# Mutating an antibody Fv against UniProt O27280

The target was the protein with UniProt accession O27280: MDSMNVPEVLEIKRIVEESESVKTFIFSWDFRREVRPGQFVMVWDFRDEKPMSVSLIDPVRSEIGISIRRVGEFTDRVHGLSEGDLLGIRGPYGRGFELMGRDILLVGGGIGMAPLAALADEATARGMRVDALVAARTADELLFLDRLEAAGVNISTCTDDGSCGFKGFAHERLLTLEENHDMAAVCGPEPMMFQVMRILDERDVPAQLSLERYMKCAVGICGQCCLDDTGFRVCAEGPVFWSQELSRVREFGRYRRDPAGRRVPW

The starting Fv, numbered sequentially along each chain, was: VH: QVQLVQSGAEVKKPGSSVKVSCKASGGTFSSYAISWVRQAPGQGLEWMGRIIPIFGKANYAQKFQGRVTITADKSTSTAYMELSSLRSEDTAVYYCARDSQYEGWFDPWGQGTAVTVSS VL: DIQMTQSPSSLSASVGDRVTITCRASQSISSYLSWYQQKPGKAPKLLIYAASSLQSGVPSRFSGSGSGTDFTLTITSLQPEDFATYYCQQSYSTPRTFGQGTKVEIK

Computed backbone of the complex, before any changes:
Amino acid sequence: MDSMNVPEVLEIKRIVEESESVKTFIFSWDFRREVRPGQFVMVWDFRDEKPMSVSLIDPVRSEIGISIRRVGEFTDRVHGLSEGDLLGIRGPYGRGFELMGRDILLVGGGIGMAPLAALADEATARGMRVDALVAARTADELLFLDRLEAAGVNISTCTDDGSCGFKGFAHERLLTLEENHDMAAVCGPEPMMFQVMRILDERDVPAQLSLERYMKCAVGICGQCCLDDTGFRVCAEGPVFWSQELSRVREFGRYRRDPAGRRVPW
Amino acid sequence: QVQLVQSGAEVKKPGSSVKVSCKASGGTFSSYAISWVRQAPGQGLEWMGRIIPIFGKANYAQKFQGRVTITADKSTSTAYMELSSLRSEDTAVYYCARDSQYEGWFDPWGQGTAVTVSS
Amino acid sequence: DIQMTQSPSSLSASVGDRVTITCRASQSISSYLSWYQQKPGKAPKLLIYAASSLQSGVPSRFSGSGSGTDFTLTITSLQPEDFATYYCQQSYSTPRTFGQGTKVEIK
């Protein structure tokens, strides 16, 4: 194993406030350690360590950005940090998204837009046409809209409460959108991803979906991130899977497992 | 295309306040930040602060902290800048501009609002 | 605060001339630099962002270069409509700060 399995202590270079509950922390990064959209890192605050999405990959400036939603004690502590403070980073880990064709559809819910924002930057840099469907419960939780627009991405929005864009769920908005993309990339709440996957499968659009599971080691040893039916480890064989790989997984979109291994409905 | 149209010129007395409006059209108002920049006669450009309308969150340059209030009304697609306790050195043209947050460039700009502070 | 220093403060040139304006930051700002053109009585207009990227609709005679602390705006064949004041602006940190401006006059 190389140095990516030992946390590197990095200084927070910049902080971008993406929403009331989401911040992007930007670090200098040595790109001899390649990072791909859809991979994740383990963030260490010198007390606990949690998996986080890479949302910015900028080799020209030698920077990466890691977007973190405030949801508990660990993320509360990290959100309290300032530029110049230190965090430990290990990784990247997992399988990233693969780009194909000339036209890509991104479908993101909430913080799930983070890895898709990184993918959008790569896709536009390759000259691909990028359409993004950005979903949230309310307008205040829509992420990366300004950044995506500045990159030339064609944005559609939906909110559960109708406060911005289409009122309804992402899959409902998707039914009203153009059907001729070469591929799609999907990340967000698992029930949303399941419904979106079904529509994309019916349209014969190749789709890659990024899953979240409970993680401990992040290198495939402990088995805590395994999917039922296939035994795929989200940290090793994922977090990005093709829709064909997920079609054989009954668990997907129907239930999850808590840290004790019990089935819990979505 | 995004367009920003500002309220008209104002003449104010020292000690009073001014509130300048910036109405956006073309594009999604709540999806980008609005910055305020002023320019005194014959002088350069000075950034005052910005608002991210979707969150209602404003940030200010320290020089203006306590005197400036930047707000937005999403229902009318309008941002506002209010500067209080006016002094003669606040005589300037006040611009609003779309702010590209990550990159930090400003495009487009409003046409500007001349504010004259005189006794 | 990051100070931005432009040079020269003014210049006179003929149509067709190559004009170079420099901008120096008081600390490294990577490539977080933009250039603006401002004509009398008008709002500034974005020309260059990210130090060297040409904004859509801006003539190709404009170009930007540099990174770190030293940046250059070049006009390769000055036109009558290029009479204006030019500003650099850093966006590495807040507050956003501008250079003092360079006035370009056409002879």

Nothing was measured at the bench; all structures and effects on binding were a model's predictions.

## Variant 1: heavy I54R and light S93D

The starting design could not be placed reliably on the target, so the contacts of heavy I54 in CDR-H2 and light S93 in CDR-L3 were unknown. With arginine and aspartate in their places, predicted affinity was higher, and this variant became the reference, the design on which further mutations were made.

Heavy R54 hydrogen-bonded to the backbone of target E18 and L142 and lay against D140, while light D93 found no lasting partner. Arginine's long reach and hydrogen-bond donors plausibly suited this acidic patch, although neither mutation was tested alone.

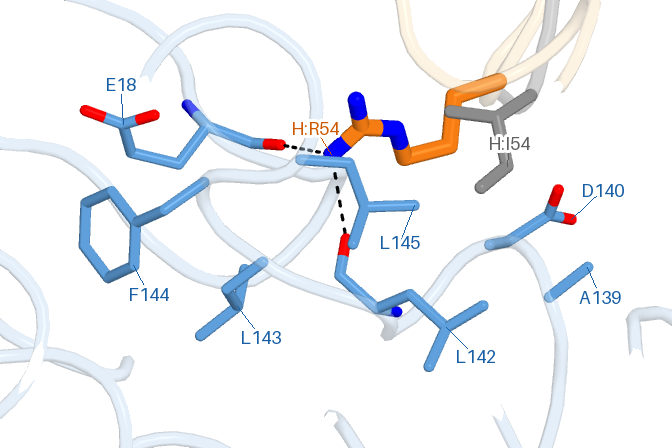
Heavy I54R near target E18, D140 and L142, with the old side chain gray, the new one orange and target residues blue. These views use one predicted model apiece and draw its polar contacts as dashes; some don't hold up in repeat predictions, and the text doesn't count them.

## Variant 2: heavy D99E and Y102I, light S31Q and Y32D

In CDR-H3, heavy D99 only grazed target D146, but heavy Y102 lay against V16, E18, I26 and R147 and hydrogen-bonded to R14, E18 and T24. In CDR-L1, light S31 bonded to target R61, and light Y32 engaged R14, R61 and E63.

Predicted affinity was lower, and the reference stayed. No reliable pose emerged, possibly because two well-connected tyrosines were removed together.

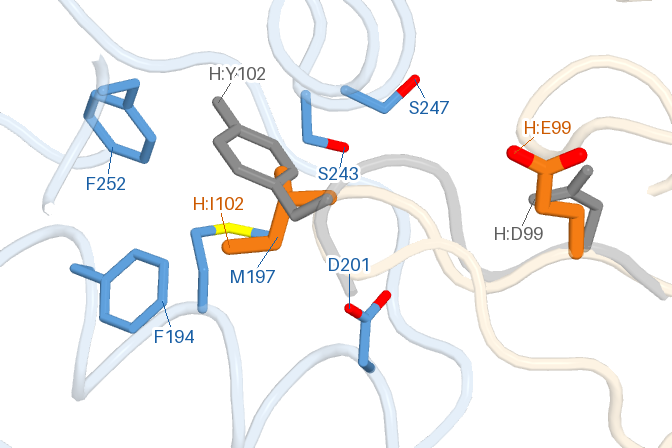
Heavy Y102I and D99E, with the old binder overlaid on the new pose and target F194, M197 and D201 among the residues drawn.

## Variant 3: heavy S30R, A33Y, S100D and W105Y

In CDR-H1, heavy S30 brushed target A139 and heavy A33 had no regular partner. In CDR-H3, heavy S100 skimmed target D146 and heavy W105 rested on A150.

The four mutations gave higher predicted affinity and were carried forward. Among the new residues, only heavy R30 held a steady contact, a salt bridge to target D140. That charge pairing may have outweighed losses elsewhere, including the bridge from heavy R98 to target E149, but its share could not be separated.

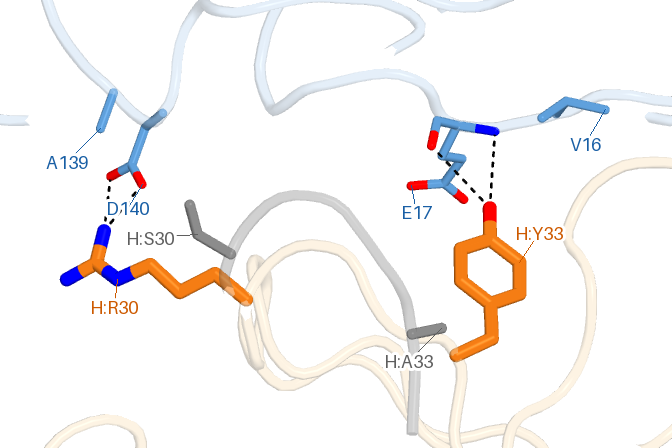
Heavy S30R and A33Y with target V16, E17, A139 and D140.

## Variant 4: heavy K57N and Y102W

Heavy K57 in CDR-H2 formed a salt bridge with target E17. Heavy Y102 nestled among target V16, E18, L56 and R147, hydrogen-bonding to R14, E18 and R147.

Replacing both made predicted affinity far lower, and neither mutation was kept. The model could not settle on a pose. Asparagine lacks lysine's charge, and tryptophan is bulkier than tyrosine and has no hydroxyl, so either could have been responsible.

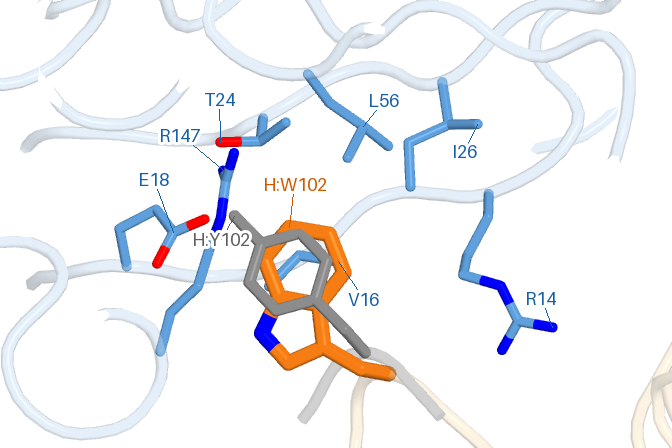
Heavy Y102W among target R14, V16, E18, L56 and R147.

## Variant 5: heavy Y33A and light R96Q

Heavy Y33 returned to alanine, and light R96 in CDR-L3 became glutamine. Neither had touched the target consistently. Predicted affinity came out higher, making this the reference.

The new residues made no steady contacts either. Elsewhere, heavy R54 gained a salt bridge to target D140 and heavy S31 met E18, while some hydrogen bonds disappeared. The contacts offered no clear explanation.

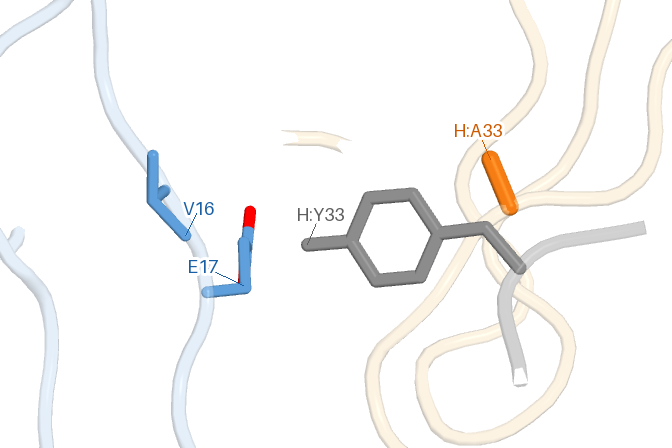
Heavy Y33A with target V16 and E17.

## Variant 6: heavy R30I

Heavy R30, which now leaned on target L145, was changed to isoleucine. This single mutation left predicted affinity far lower and was discarded.

Heavy I30 scarcely reached target D140. Heavy F29 settled against target L145, T157 and C164, while heavy R54 lost its bridge to D140 and heavy Q101 its bond to the E17 backbone. A long, positive side chain probably suited these acidic surroundings better and helped position the neighboring loops.

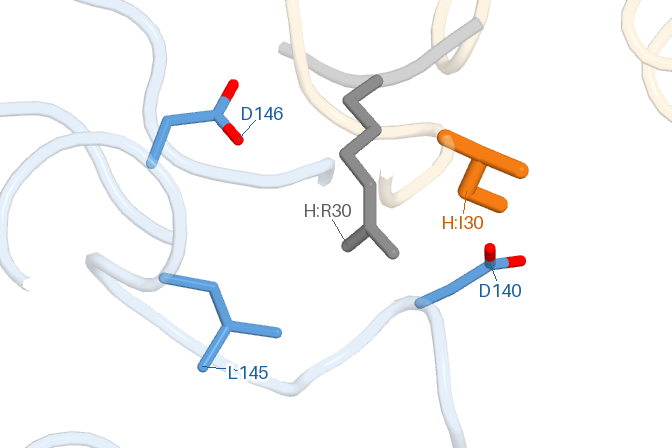
Heavy R30I beside target D140, L145 and D146.

## Variant 7: light Q96Y

Tyrosine replaced light Q96, which had no stable target contact. Predicted affinity was about the same, so the reference stood. Light Y96 only grazed target R14, and light Y32 came to rest against that arginine, apparently adding too little to matter.

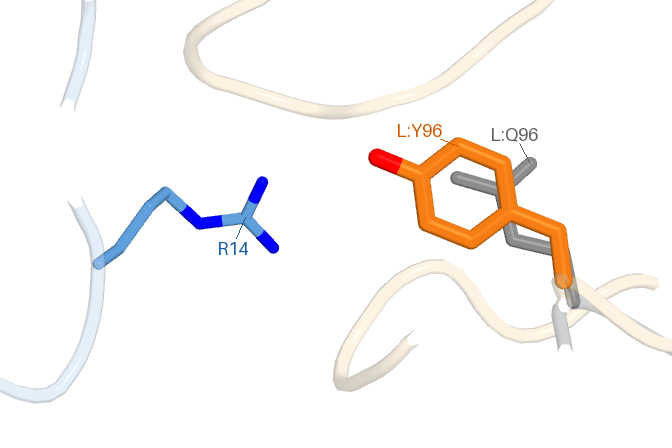
Light Q96Y with target R14.

## Variant 8: light S91D and Q96R

In CDR-L3, light S91 hydrogen-bonded through its backbone to target R14, while light Q96 had no steady partner. With both mutated, predicted affinity was far lower, and the pair was dropped.

Light D91 kept the backbone bond and added a salt bridge to target R14; light R96 remained unengaged. However, the pose shifted and heavy S31 lost its packing against target E18. Accommodating the new bridge may have cost more than it supplied.

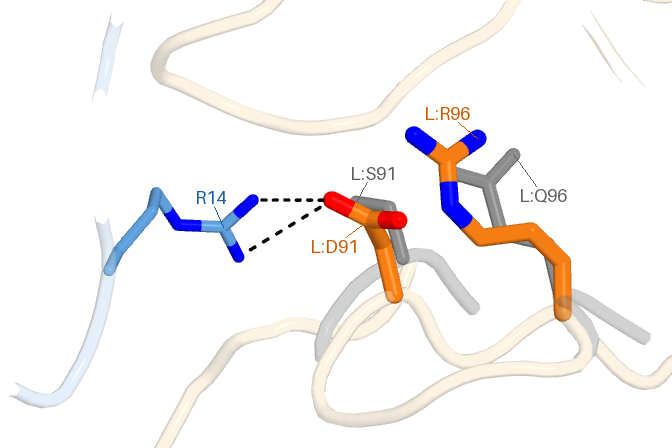
Light S91D and Q96R with target R14.

## Variant 9: heavy T28I and light Q96R

Neither heavy T28 in CDR-H1 nor light Q96 contacted the target steadily. The variant had lower predicted affinity and was set aside.

Heavy I28 lay against target L145 and C164, and light R96 found no partner. The salt bridge to target D140 passed from heavy R54 to heavy R30, and heavy Q101 lost its bond to the target E17 backbone. The added hydrophobic contact may have drawn the loops into a poorer arrangement.

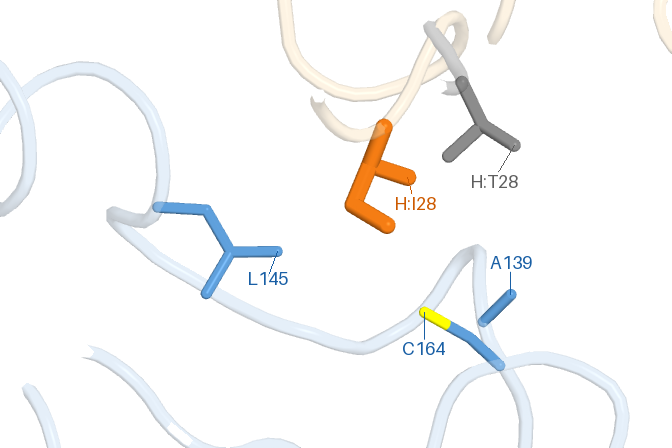
Heavy T28I near target A139, L145 and C164, with the old binder overlaid on the new pose.

## Variant 10: light T94Y and Q96R

Light T94 and Q96, both in CDR-L3, had no persistent contacts. Higher predicted affinity made this variant the reference.

Neither replacement engaged the target steadily, though heavy Y102 regained its backbone bond to target R14, so any benefit was presumably indirect. Since light Q96R was tolerated here, its companions in variants 8 and 9 seemed the likelier causes of those losses.

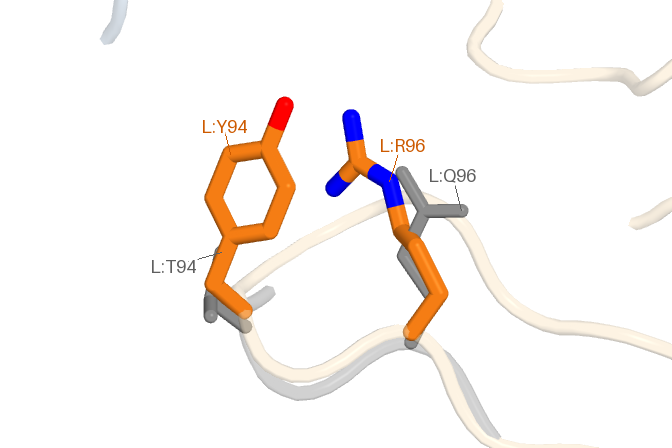
Light Q96R and T94Y, with no target residue near enough to draw.

## Variant 11: heavy S31N and light S31E

Heavy S31 lightly touched target E17, E18 and D146, and light S31 bonded to target R61 through both backbone and side chain. Predicted affinity was far lower for this pair, leaving the reference in place.

No dependable pose was found. Although glutamate could in principle pair with target R61, one or both sites may have lacked room for a longer side chain.

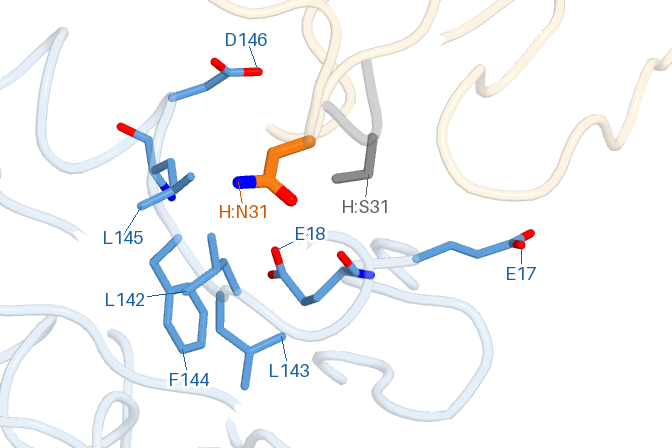
Heavy S31N with target E17, E18, L145 and D146.

## Variant 12: heavy R30N and R54N

Heavy R30 now formed salt bridges with target D146 and E149, and heavy R54 rested against D140. Turning both into asparagine gave lower predicted affinity, so the arginines stayed.

Neither asparagine held a contact, and heavy K57 lost its bridge to target E17. Heavy F29 moved against target L145 and D146, echoing variant 6. The shorter, neutral side chains probably lacked the reach and charge for this surface.

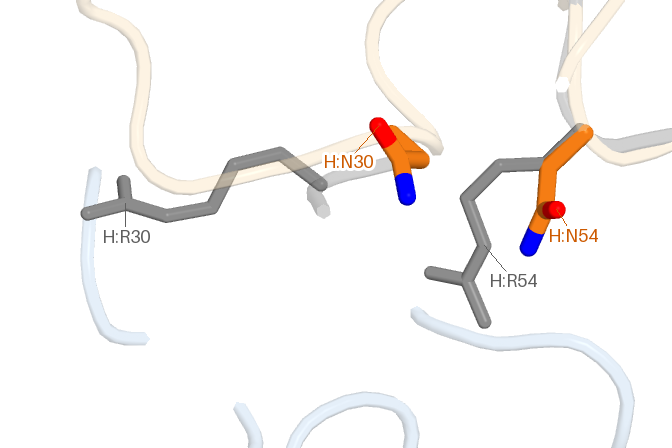
Heavy R30N and R54N, with the old binder overlaid on the new pose and no target residue within drawing range.

## Variant 13: heavy S31T and light Y94T

Heavy S31, in marginal contact with target E17, E18 and D146, became threonine, as did the unengaged light Y94. Predicted affinity was higher, and both mutations entered the reference.

Heavy T31 hydrogen-bonded to target D146, while light T94 had no steady contact. A small hydroxyl group seemed well matched to that carboxylate, though the light-chain reversion could also have contributed.

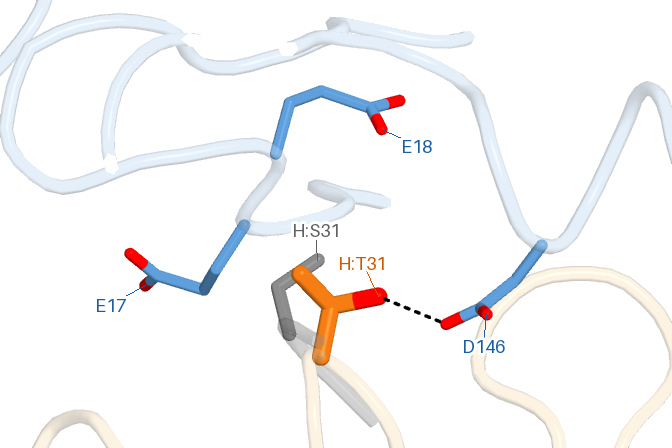
Heavy S31T beside target E17, E18 and D146.

## Variant 14: light Y92D

Light Y92 in CDR-L3 just reached target K13. Aspartate there left predicted affinity essentially unchanged and was not adopted. Light D92 formed a salt bridge with target K13 but also sat near the negative E63, so attraction and repulsion may have cancelled.

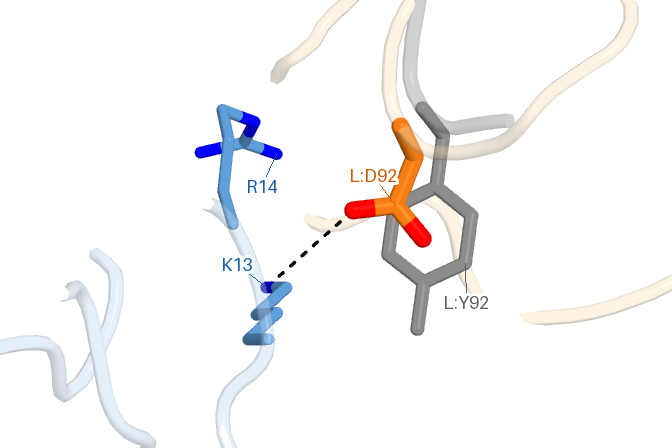
Light Y92D with target K13 and R14.

## Variant 15: heavy T31S and light Y92D

Heavy T31 bonded to target D146, and light Y92 brushed K13. Mutating both made little difference to predicted affinity, and the reference was retained.

Heavy S31 also bonded to target D146, suggesting that threonine's methyl group was dispensable. Light D92 bridged to target K13, this time without the close approach to E63, so that bridge may simply have been worth little.

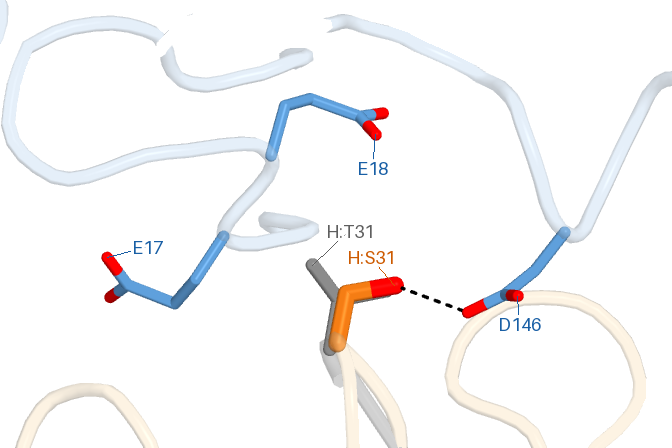
Heavy T31S beside target E17, E18 and D146.

## Variant 16: heavy F55T

Heavy F55 in CDR-H2 lay across target E17, S19 and E20. With threonine there, predicted affinity was higher, and the mutation was kept.

Heavy T55 touched only target S19. Its neighbor, heavy R54, gave up a salt bridge to target D140 but gained a bond to the E18 backbone and contact with S19. A small polar residue probably suited this polar stretch better and let the arginine settle.

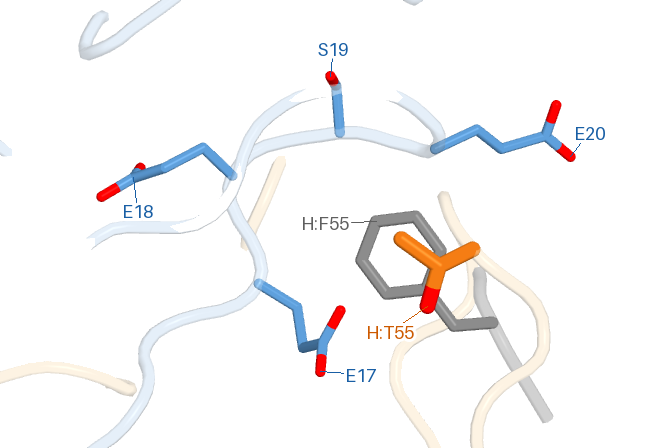
Heavy F55T with target E17, E18, S19 and E20.

## The resulting design

Variant 16 was the best overall, with far higher predicted affinity than the start and a confidently modelled interface. It carried heavy S30R, S31T, I54R, F55T, S100D and W105Y, plus light S93D.

Its sequence was: VH: QVQLVQSGAEVKKPGSSVKVSCKASGGTFRTYAISWVRQAPGQGLEWMGRIIPRTGKANYAQKFQGRVTITADKSTSTAYMELSSLRSEDTAVYYCARDDQYEGYFDPWGQGTAVTVSS VL: DIQMTQSPSSLSASVGDRVTITCRASQSISSYLSWYQQKPGKAPKLLIYAASSLQSGVPSRFSGSGSGTDFTLTITSLQPEDFATYYCQQSYDTPRTFGQGTKVEIK

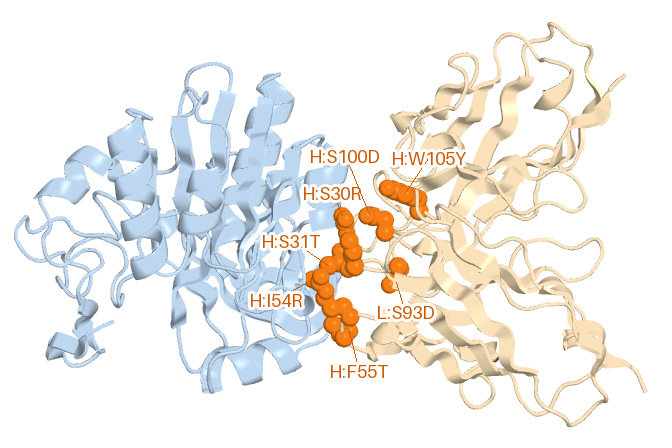
The final complex, with the target pale blue, the binder pale orange and side chains differing from the start as orange spheres.

## What the predictions favored

The predictions favored long, positive heavy-chain side chains facing the target's acidic surface. Heavy R30 paired with target D146 and E149, heavy K57 with E17, and heavy framework K74 with D140. Heavy R54 bonded to the target backbone at E18, A139, D140 and L142. Beside these, small hydroxyl residues fitted: threonine or serine at heavy 31, and threonine at heavy 55.

Tyrosines carried much of the remaining interface, combining packing with hydrogen bonds: heavy Y102 around target V16, E18 and R147, and light Y32 around R14, R61 and E63. Light S31 and heavy E103 also held target R61, and heavy Q101 held the E17 backbone.

The predictions argued against trading heavy R30 for a shorter, neutral residue. On the weaker evidence of combined mutations, they also disfavored neutralizing heavy R54 or K57, replacing either tyrosine, lengthening residue 31 of either chain, and introducing heavy I28 or light D91. Extra salt bridges from CDR-L3 brought no predicted gain, so a new contact was best judged by what happened to the rest of the interface.